Nanobody design against a SWIM-type domain protein

The target was a SWIM-type domain-containing protein from the bacterium Pseudovibrio exalbescens, and the sequence used may be just one domain of it.

Target sequence: MPSFTFDLKPQNERQQRVHVVYGPGTFSMICSCGSRTVCRHMVSLLAAETEQLTSNNAQELEMVVAQFKAEVVPVYQQQVKDEEIA

The binder was a 120-residue nanobody, numbered here sequentially along its chain rather than by an antibody scheme.

Starting sequence: QVQLQESGGGLVQAGGSLRLSCAASGSTLSNYFVGWYRQAPGKEREQVAGIFSYAVTYYADSVKGRFTISRDNDTVYLQMNSLKPEDTAVYYCAAVALGGIMPTRNPVYWGQGTQVTVSS

The two are predicted to dock like this:
């Protein structure tokens, strides 16, 4: 299963690190900031903000964003379709 | 709880443009996937466009090249150019939050809709 680590520019005194793992039916992001929901660091990655990276892996970020678009976005689209059905 | 309000609909001649807005109250939309949907009389509701970020967008084939979805803080926009009579519908926005482990089944919030009418 693909696994990636991204280091982000410090915005206060601590560098943050986001781990991404994806595979069949799963897409998981965990940030060192401790957030239990999607945090601003995860949003920056999913926005492809490569200028925020201090790690040397912008190509891996492109792969993560492509996977999110291909595998996660359609699931949300289907969820909305399912909630239309009365 | 997120409440969504659409605005910017109206009557326009074919070939014209409109800009729809979807504003959230009570919360920001920064971690939400937001979509625009439309429903014409006698037809099923269809997704027109969706956005999480400028890098993560979706467009239906019928609107590619004519419509542009964008966002700013807690508002999502749909710029609609080169409008056709076939674009006549009620347009709705909908938002669903992302979780840290995805996919996650979260509530979907809907707006009340705004009418777009394109005359020939």
């Amino acid at each position: 299963m693909p696994s990636f680590t991204f280091d982000l520019k410090p915005q206060n005194e601590r560098q943050q690190r986001v781990h991404v793992v994806y595979g069949p039916g799963t897409f998981s992001m965990i940030c060192s900031c401790g957030s239990r929901t999607v945090c601003r660091h995860m949003v920056s990655l999913l926005a492809a903000e490569t200028e925020q990276l201090t790690s040397n892996n912008a190509q891996e970020l492109e792969m993560v964003v492509a996977q999110f678009k291909a595998e996660v976005v359609p699931v949300y689209q289907q969820q909305v379709k399912d909630e239309e059905i009365a | 709880q997120v409440q969504l309000q659409e605005s910017g609909g109206g009557l326009v001649q074919a070939g014209g443009s409109l800009r729809l807005s979807c504003a959230a109250s009570g919360s920001t939309l920064s971690n939400y996937f937001v979509g625009w949907y439309r429903q014409a009389p006698g037809k099923e509701r269809e997704q027109v466009a969706g956005i999480f970020s400028y890098a993560v967008t979706y467009y239906a084939d019928s609107v590619k090249g004519r419509f542009t979805i964008s966002r700013d803080n807690d508002t999502v926009y749909l710029q609609m150019n080169s409008l056709k009579p076939e674009d006549t519908a009620v347009y709705y926005c909908a938002a669903v939050a992302l979780g840290g482990i995805m996919p996650t089944r979260n509530p979907v919030y809907w707006g009340q809709g705004t009418q777009v009418t394109v005359s020939s």

The site combined a target strand from Phe27 to Met29, a stretch from Val38 to Ala47, and a largely helical run from Phe68 to Glu84. The binder met it with its three variable loops, CDR1 to CDR3, and part of its framework.

All structures and outcomes here were computed, not measured, and real binding may differ. Each trial made one or more swaps in the parent sequence, meaning the best design up to that point, and was compared with it.

Trial 1. The binder received Asn31Trp in CDR1, Ser53Lys in CDR2, and Gly100Thr and Pro103Gly in CDR3. Asn31 had rested on target Val38 and Pro103 on Val75. Ser53 had touched Ala47 and hydrogen-bonded to the Leu46 backbone, and Gly100 had paired backbone to backbone with Met29. When introduced together, the swaps were predicted to impair binding. The variant had no reliable placement on the target, so no single swap could be blamed, and the parent sequence stayed.

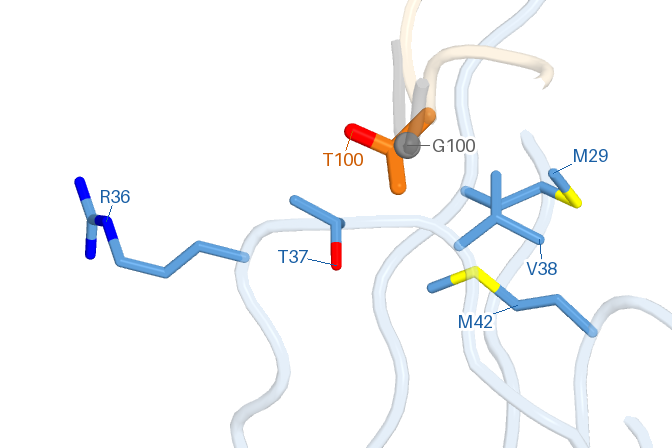
Gly100Thr near target Met29, Val38 and Met42, with the old side chain gray, the new one orange and target residues blue, as in all close-ups. Here and below, any dashes link polar atoms that lie close in one sampled model; the text goes by what most predictions agree on, which may be fewer bonds.

Trial 2. Phe52Asn in CDR2 came with Ala97Gly, Leu98Val and Ile101Leu in CDR3. Phe52 had lain against target Val43 and Leu46, and Leu98 against Phe68 and Tyr76, while Ala97 grazed Tyr76 and Ile101 grazed Phe27 and Ser28. For the target, this set was computed to be strongly unfavorable, and it was dropped. No dependable complex emerged. Shrinking several nonpolar side chains at once may have removed too much hydrophobic contact.

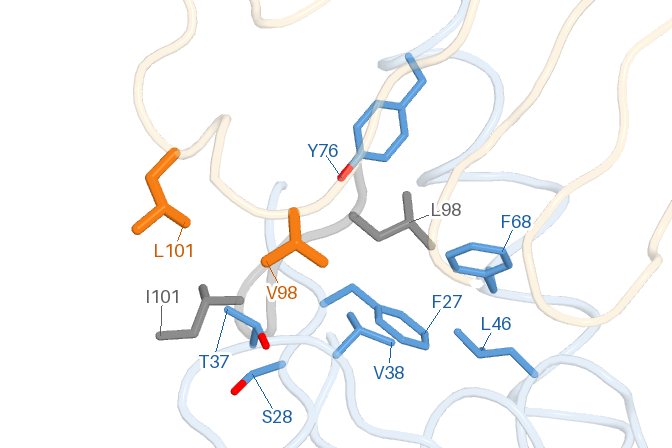
Ile101Leu and Leu98Val, overlaid on the parent's pose, near target Phe27, Ser28, Phe68 and Tyr76.

Trial 3. Arg105Gly removed a CDR3 side chain that had only brushed target Gln79, Asp82 and Glu83. If this swap were made, the prediction ran, binding would probably be severely compromised. The variant's position was uncertain, and such light contacts did not explain the loss. Perhaps arginine's positive charge suited the acidic neighborhood, or glycine made the loop too flexible. Arg105 was kept.

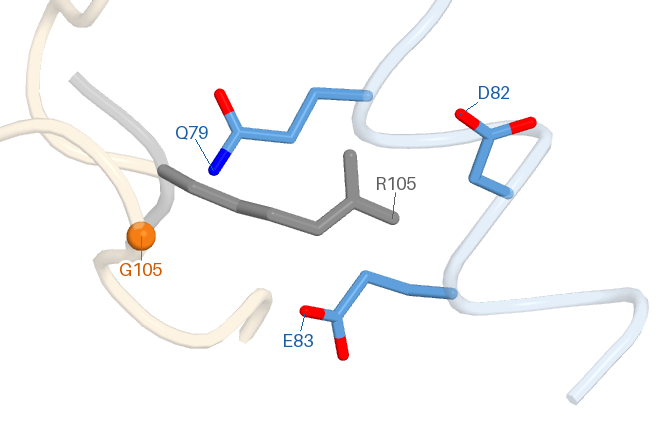
Arg105Gly beside target Gln79, Asp82 and Glu83.

Trial 4. Ser53Ile changed the CDR2 serine that touched target Ala47 and hydrogen-bonded to the Leu46 backbone. Should it be adopted, the target was expected to be held more weakly, so serine stayed. No convincing arrangement was found. Isoleucine has no hydroxyl and is branched close to the backbone, and it may have been too bulky so near the target helix.

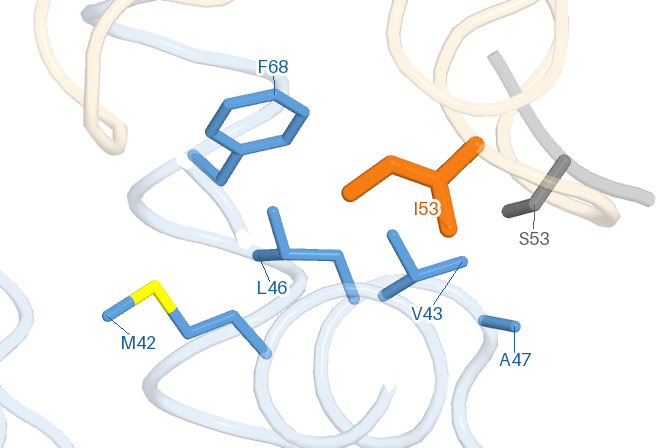
Ser53Ile, overlaid on the parent's pose, near target Val43, Leu46 and Ala47.

Trial 5. Ser53Asp, Tyr54Arg and Tyr58Lys in CDR2 were combined with Ala97Ile in CDR3. Ser53 had its bond to the target's Leu46 backbone, and the others made only glancing contacts: Tyr54 with Ala47 and Ala48, Tyr58 with Gln77, and Ala97 with Tyr76. Basically, the combination pushed predicted binding sharply downward, and it was set aside. With no trustworthy structure, the effects of the new charges and the added bulk could not be separated.

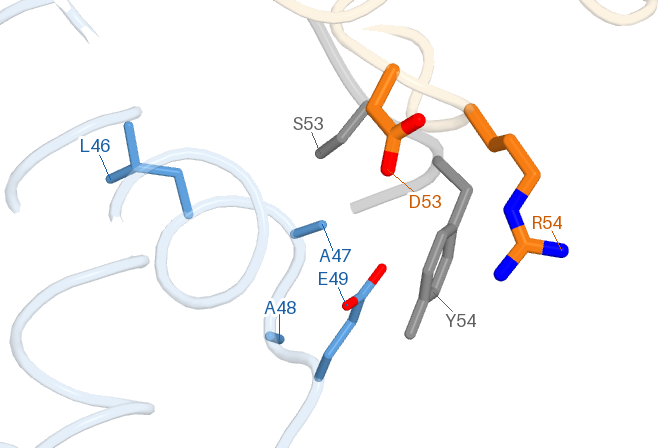
Ser53Asp and Tyr54Arg near target Leu46, Ala47, Ala48 and Glu49.

Trial 6. Leu98Met altered the CDR3 residue that leaned on the rings of target Phe68 and Tyr76. When introduced into this binder, it impaired predicted binding, and leucine remained. The complex could not be modelled with confidence. Methionine is also hydrophobic, so the loss suggested that shape mattered, with a slender, flexible chain perhaps filling this space less well.

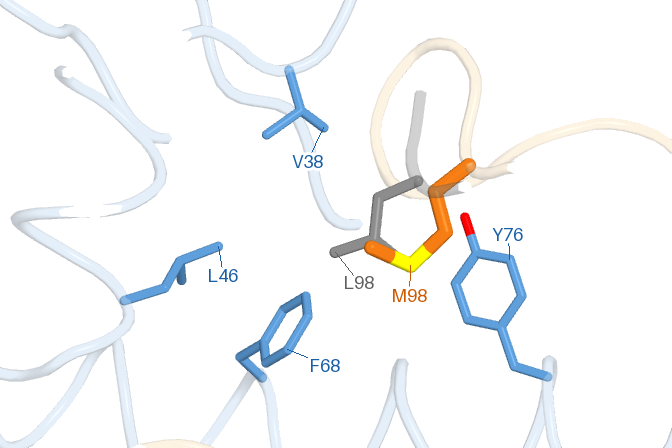
Leu98Met among target Val38, Leu46, Phe68 and Tyr76.

Trial 7. Val96Ala trimmed a residue at the base of CDR3 that sat against target Tyr76. Toward this target, the swap was predicted to be highly unfavorable, and it was not kept. The binder found no settled position. Alanine was probably too short to reach the tyrosine ring or to support the base of the loop.

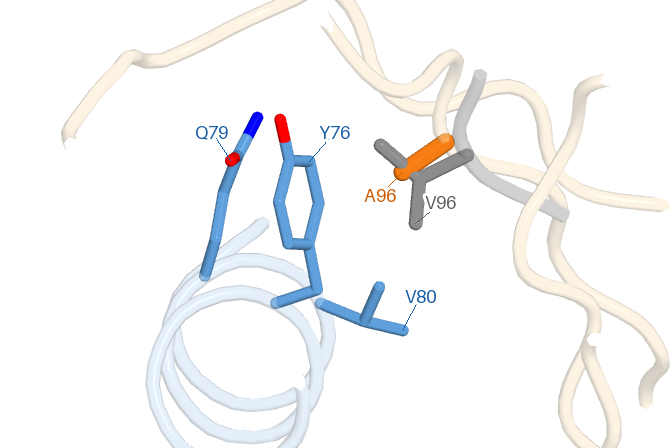
Val96Ala near target Tyr76, Gln79 and Val80.

Trial 8. Phe52Asp replaced the CDR2 ring that covered target Val43 and Leu46. If it were made, modelled binding would probably be badly compromised, so Phe52 stayed. No clear binding geometry resulted. The likely reason was that a large nonpolar surface had given way to a small charged group, which is costly to bury against hydrophobic side chains.

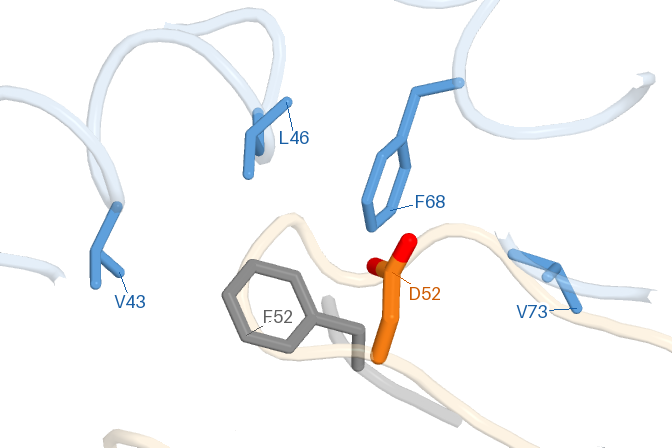
Phe52Asp, overlaid on the parent's pose, near target Val43, Leu46, Phe68 and Val73.

Trial 9. Tyr54Arg was now tried alone, at a CDR2 position that had skimmed target Ala47 and Ala48. Should it be adopted, the target was predicted to be held more tightly, and this variant became the parent sequence. Arg54 formed salt bridges with target Glu49 and Glu51, and binder Pro103 gained contact with Tyr76. A long, positive side chain apparently suited this acidic edge of the site, a benefit hidden among the other swaps of trial 5.

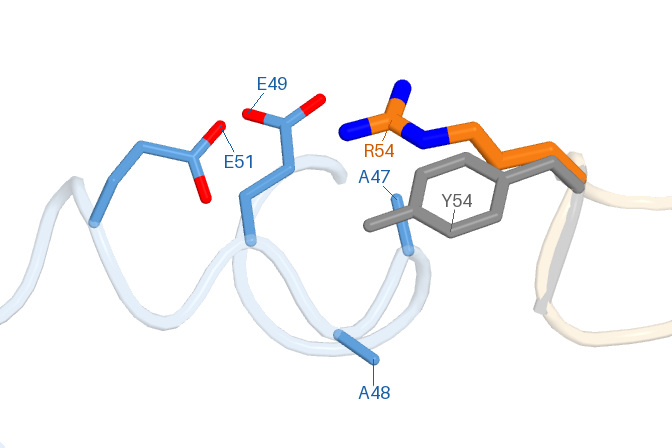
Tyr54Arg near target Ala47, Ala48, Glu49 and Glu51.

Trial 10. Arg54Lys in CDR2 was joined by Val96Tyr, Ala97Ser and Thr104Asp in CDR3. Arg54 had bridged to target Glu49 and Glu51. The others all met Tyr76: Val96 through close contact, Ala97 lightly, and Thr104 through hydrogen bonds. Basically, these swaps drove computed binding far downward, and none was kept. The variant could not be placed reliably. Disturbing so much around Tyr76 was a plausible cause, but lysine was not tested separately.

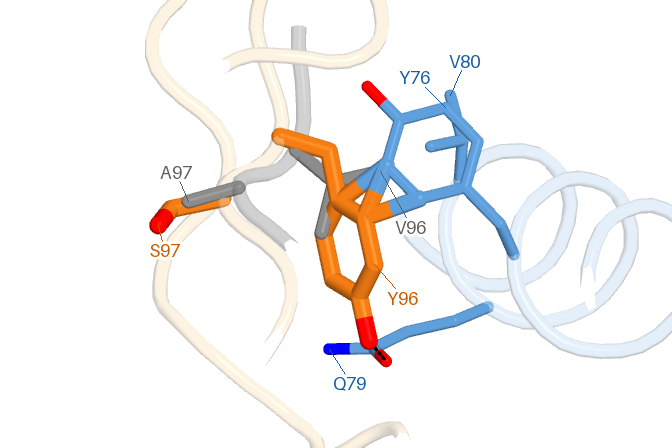
Val96Tyr and Ala97Ser near target Tyr76, Gln79 and Val80.

Trial 11. Ser30Glu in CDR1 came with Leu98Phe, Met102Ile and Pro103Ala in CDR3. Ser30 had grazed target Val43, Leu98 had touched Phe68, and Pro103 had rested on Val75 and Tyr76. Met102 had contacted Phe27 and Phe68 and paired with the Phe27 backbone. When introduced together, the swaps improved predicted binding, and all entered the parent sequence.

Phe98 reached target Phe27, Val38, Phe68, Val72 and Tyr76. Ile102 lay against Phe27 and Val72, the Ala103 backbone hydrogen-bonded to Tyr76, and Glu30 brushed Arg40 and Val43. Elsewhere, binder Thr57 met Val73, while Ser53 lost its hold on Leu46 and Ala47, and Arg54 its bridge to Glu51. Better filling of the hydrophobic pocket seemed likely, though this trial could not credit any one swap.

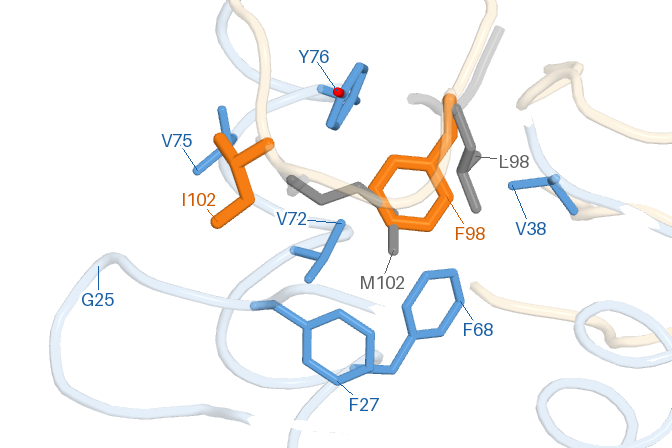
Met102Ile and Leu98Phe among target Phe27, Val38, Phe68, Val72 and Tyr76.

Trial 12. Val96Phe enlarged the CDR3 residue lying against target Tyr76. Its predicted effect on binding was strongly unfavorable, and valine stayed. No credible complex was obtained. Since alanine had also fared badly, the position seemed to need a particular size, with a ring probably too large for the space.

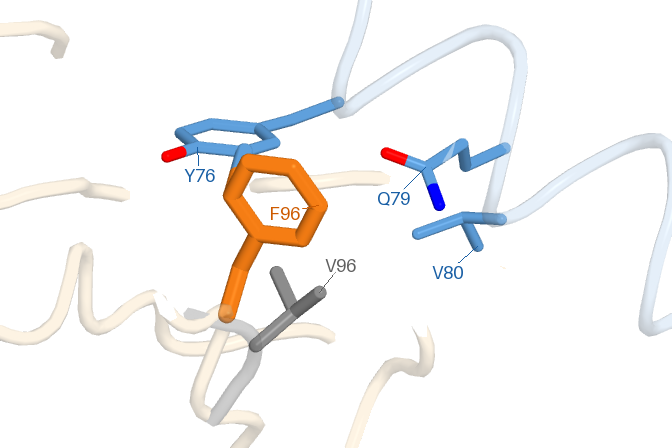
Val96Phe near target Tyr76, Gln79 and Val80.

Trial 13. Ser53Ala removed the hydroxyl from a CDR2 residue that now leaned on target Val43. If it were made, predicted binding would probably be about unchanged, and the parent sequence was retained. Ala53 lightly touched Val43 and Ala47, binder Glu30 settled against Val43, and Ile102 paired with the Phe27 backbone. The serine's hydrogen bond was already absent in this parent, so small size may have been what counted, consistent with the result for isoleucine.

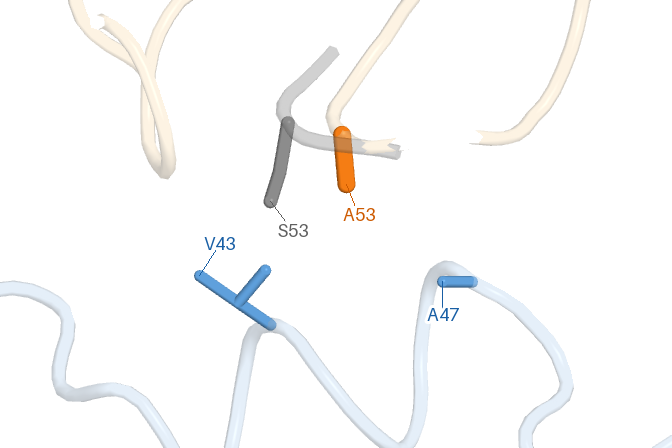
Ser53Ala beside target Val43 and Ala47.

Trial 14. Phe52Asn was tried alone, with the CDR2 ring now resting on target Leu46 and Phe68. Should it be adopted, the target was expected to be held far more weakly, so it was rejected. The variant's placement was doubtful. Because neutral asparagine fared poorly just as aspartate had, the trouble was probably the loss of the large hydrophobic ring rather than charge alone.

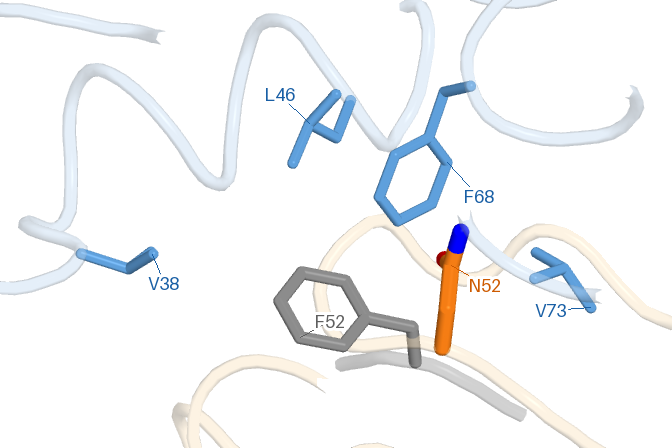
Phe52Asn, overlaid on the parent's pose, near target Val38, Leu46, Phe68 and Val73.

Trial 15. Ile102Thr changed the CDR3 residue nestled against target Phe27 and Val72. Basically, it pushed modelled binding steeply downward, and isoleucine was kept. Thr102 only grazed Val75. Binder Val56 gained contact with Lys69, and Tyr58 with Val73 and Gln77, while Thr57 left Val73. Threonine is branched like isoleucine but smaller and polar, so it presumably could not cover this nonpolar patch.

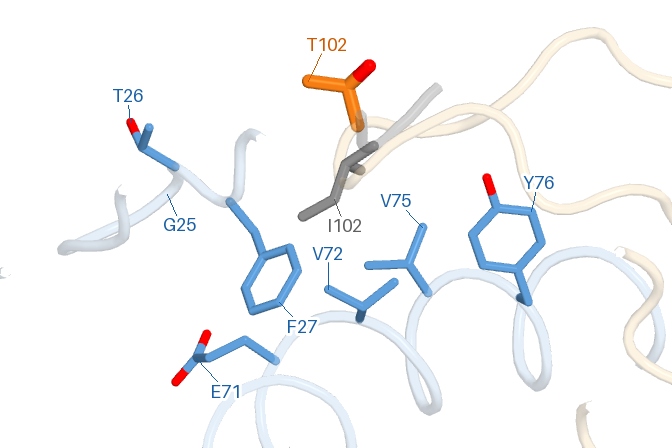
Ile102Thr near target Phe27, Val72, Val75 and Tyr76.

Trial 16. Phe98Leu restored the original CDR3 residue where the ring had touched target Phe27, Val38, Phe68, Val72 and Tyr76. When introduced into this binder, it greatly impaired predicted binding, so Phe98 remained. Leucine still met Val38, Phe68 and Tyr76 but missed Phe27 and Val72. This isolated one swap from trial 11 and suggested that the broad aromatic ring was needed to span the pocket.

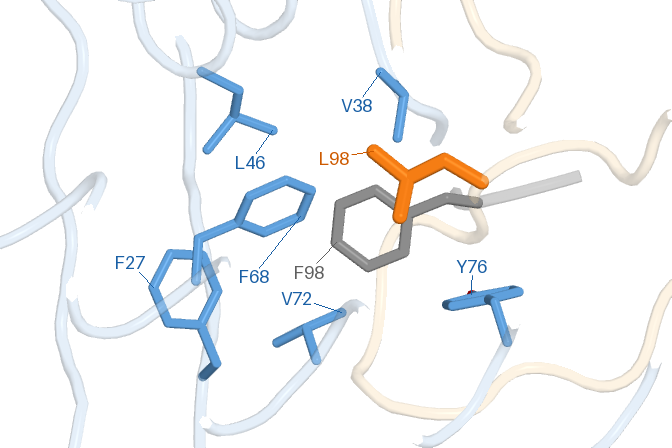
Phe98Leu among target Phe27, Val38, Phe68, Val72 and Tyr76.

Trial 17. Ser53Gly in CDR2 accompanied Ile102Met, Thr104Ser and Val108Ile in CDR3. Ser53 had contacted target Val43, and Ile102 had contacted Phe27 and Val72. The Thr104 backbone had hydrogen-bonded to Gln79, and Val108 had lain along Gln79, Val80 and Glu83. For the target, the set was computed to be very unfavorable, and it was discarded.

Ile108 kept the same partners and Ser104 rested on Tyr76, but Gly53 merely skimmed Ala47, and Met102 only brushed Val75 and Tyr76. Among other shifts, binder Arg45 traded Ile85 for a salt bridge with Glu84, and Asn31 left Val38. The retreat of position 102 from Phe27 and Val72 echoed trial 15 and may have contributed, though it was not isolated.

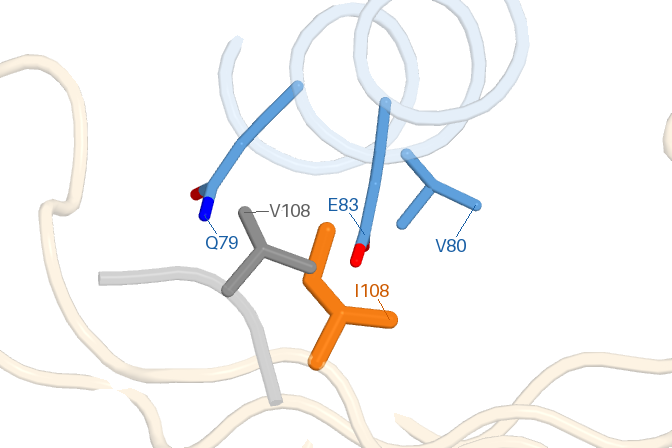
Val108Ile beside target Gln79, Val80 and Glu83.

Trial 18. Val96Tyr, earlier part of a group, was made alone at the CDR3 position adjoining target Tyr76. If it were made, binding was expected to be heavily compromised, and valine again stayed. No stable placement could be assigned. As with phenylalanine, crowding was the likely reason, and this swap might by itself have accounted for trial 10.

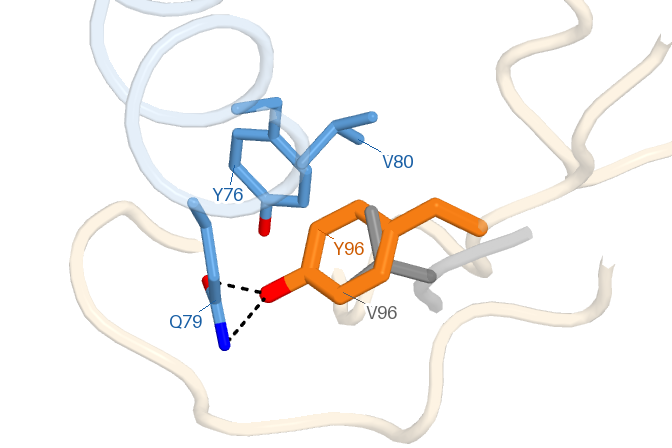
Val96Tyr near target Tyr76, Gln79 and Val80.

Trial 19. Glu30Met replaced a CDR1 residue in only faint contact with target Arg40 and Val43. Should it be adopted, the target was predicted to be held more tightly, and it was carried forward. Met30 lay closely against Cys39, Arg40 and Val43. Binder Ser53 regained Ala47 and its bond to the Leu46 backbone, and Val56 met Phe68, while Thr57 left Val73 and Arg54 lost its bridge to Glu49. Despite the nearby arginine, a long nonpolar side chain seemed to suit this surface better than a negative one.

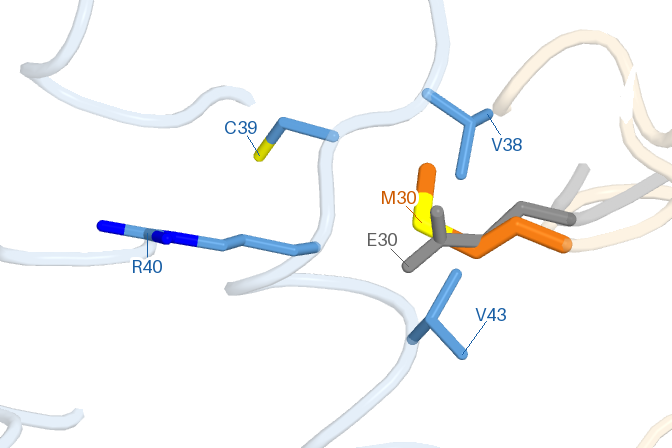
Glu30Met near target Val38, Cys39, Arg40 and Val43.

That last variant was the best overall. It carried Ser30Met, Tyr54Arg, Leu98Phe, Met102Ile and Pro103Ala relative to the start, and was predicted to bind far better, with a confidently modelled interface.

Final sequence: QVQLQESGGGLVQAGGSLRLSCAASGSTLMNYFVGWYRQAPGKEREQVAGIFSRAVTYYADSVKGRFTISRDNDTVYLQMNSLKPEDTAVYYCAAVAFGGIIATRNPVYWGQGTQVTVSS

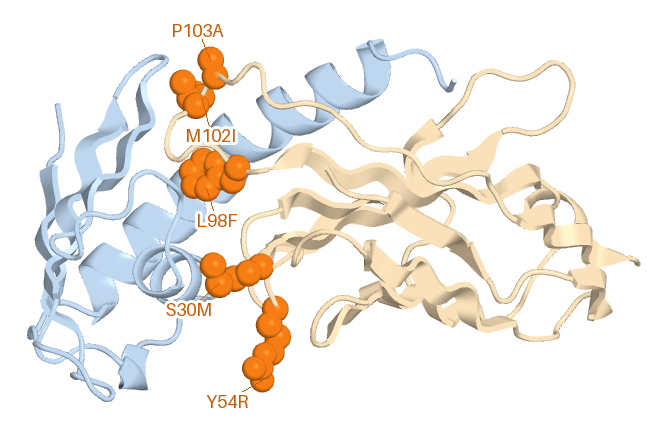
The whole final complex, with the target pale blue, the binder pale orange and side chains that differ from the start as orange spheres.

Taken together, the predictions favored a well-fitted hydrophobic core around target Phe27, Leu46, Phe68, Val72 and Tyr76. On the binder, that meant phenylalanine at 52 and 98, isoleucine at 102, and a compact valine at 96. Methionine at 30 extended the contact toward target Cys39 and Val43, and a small serine or alanine suited 53. Arginine was favored over tyrosine at 54, although its salt bridges did not persist, and over glycine at 105.

In the final model, binder Gly100 and Ile102 also paired with the target strand's backbone, while framework Tyr37 and Trp110 covered target Val80. The contribution of those contacts was not tested separately.

The predictions argued against small polar residues at 52 or 102, leucine or methionine at 98, a bulky branched residue at 53, and either alanine or an aromatic ring at 96. Above all, they favored nonpolar side chains sized to each pocket.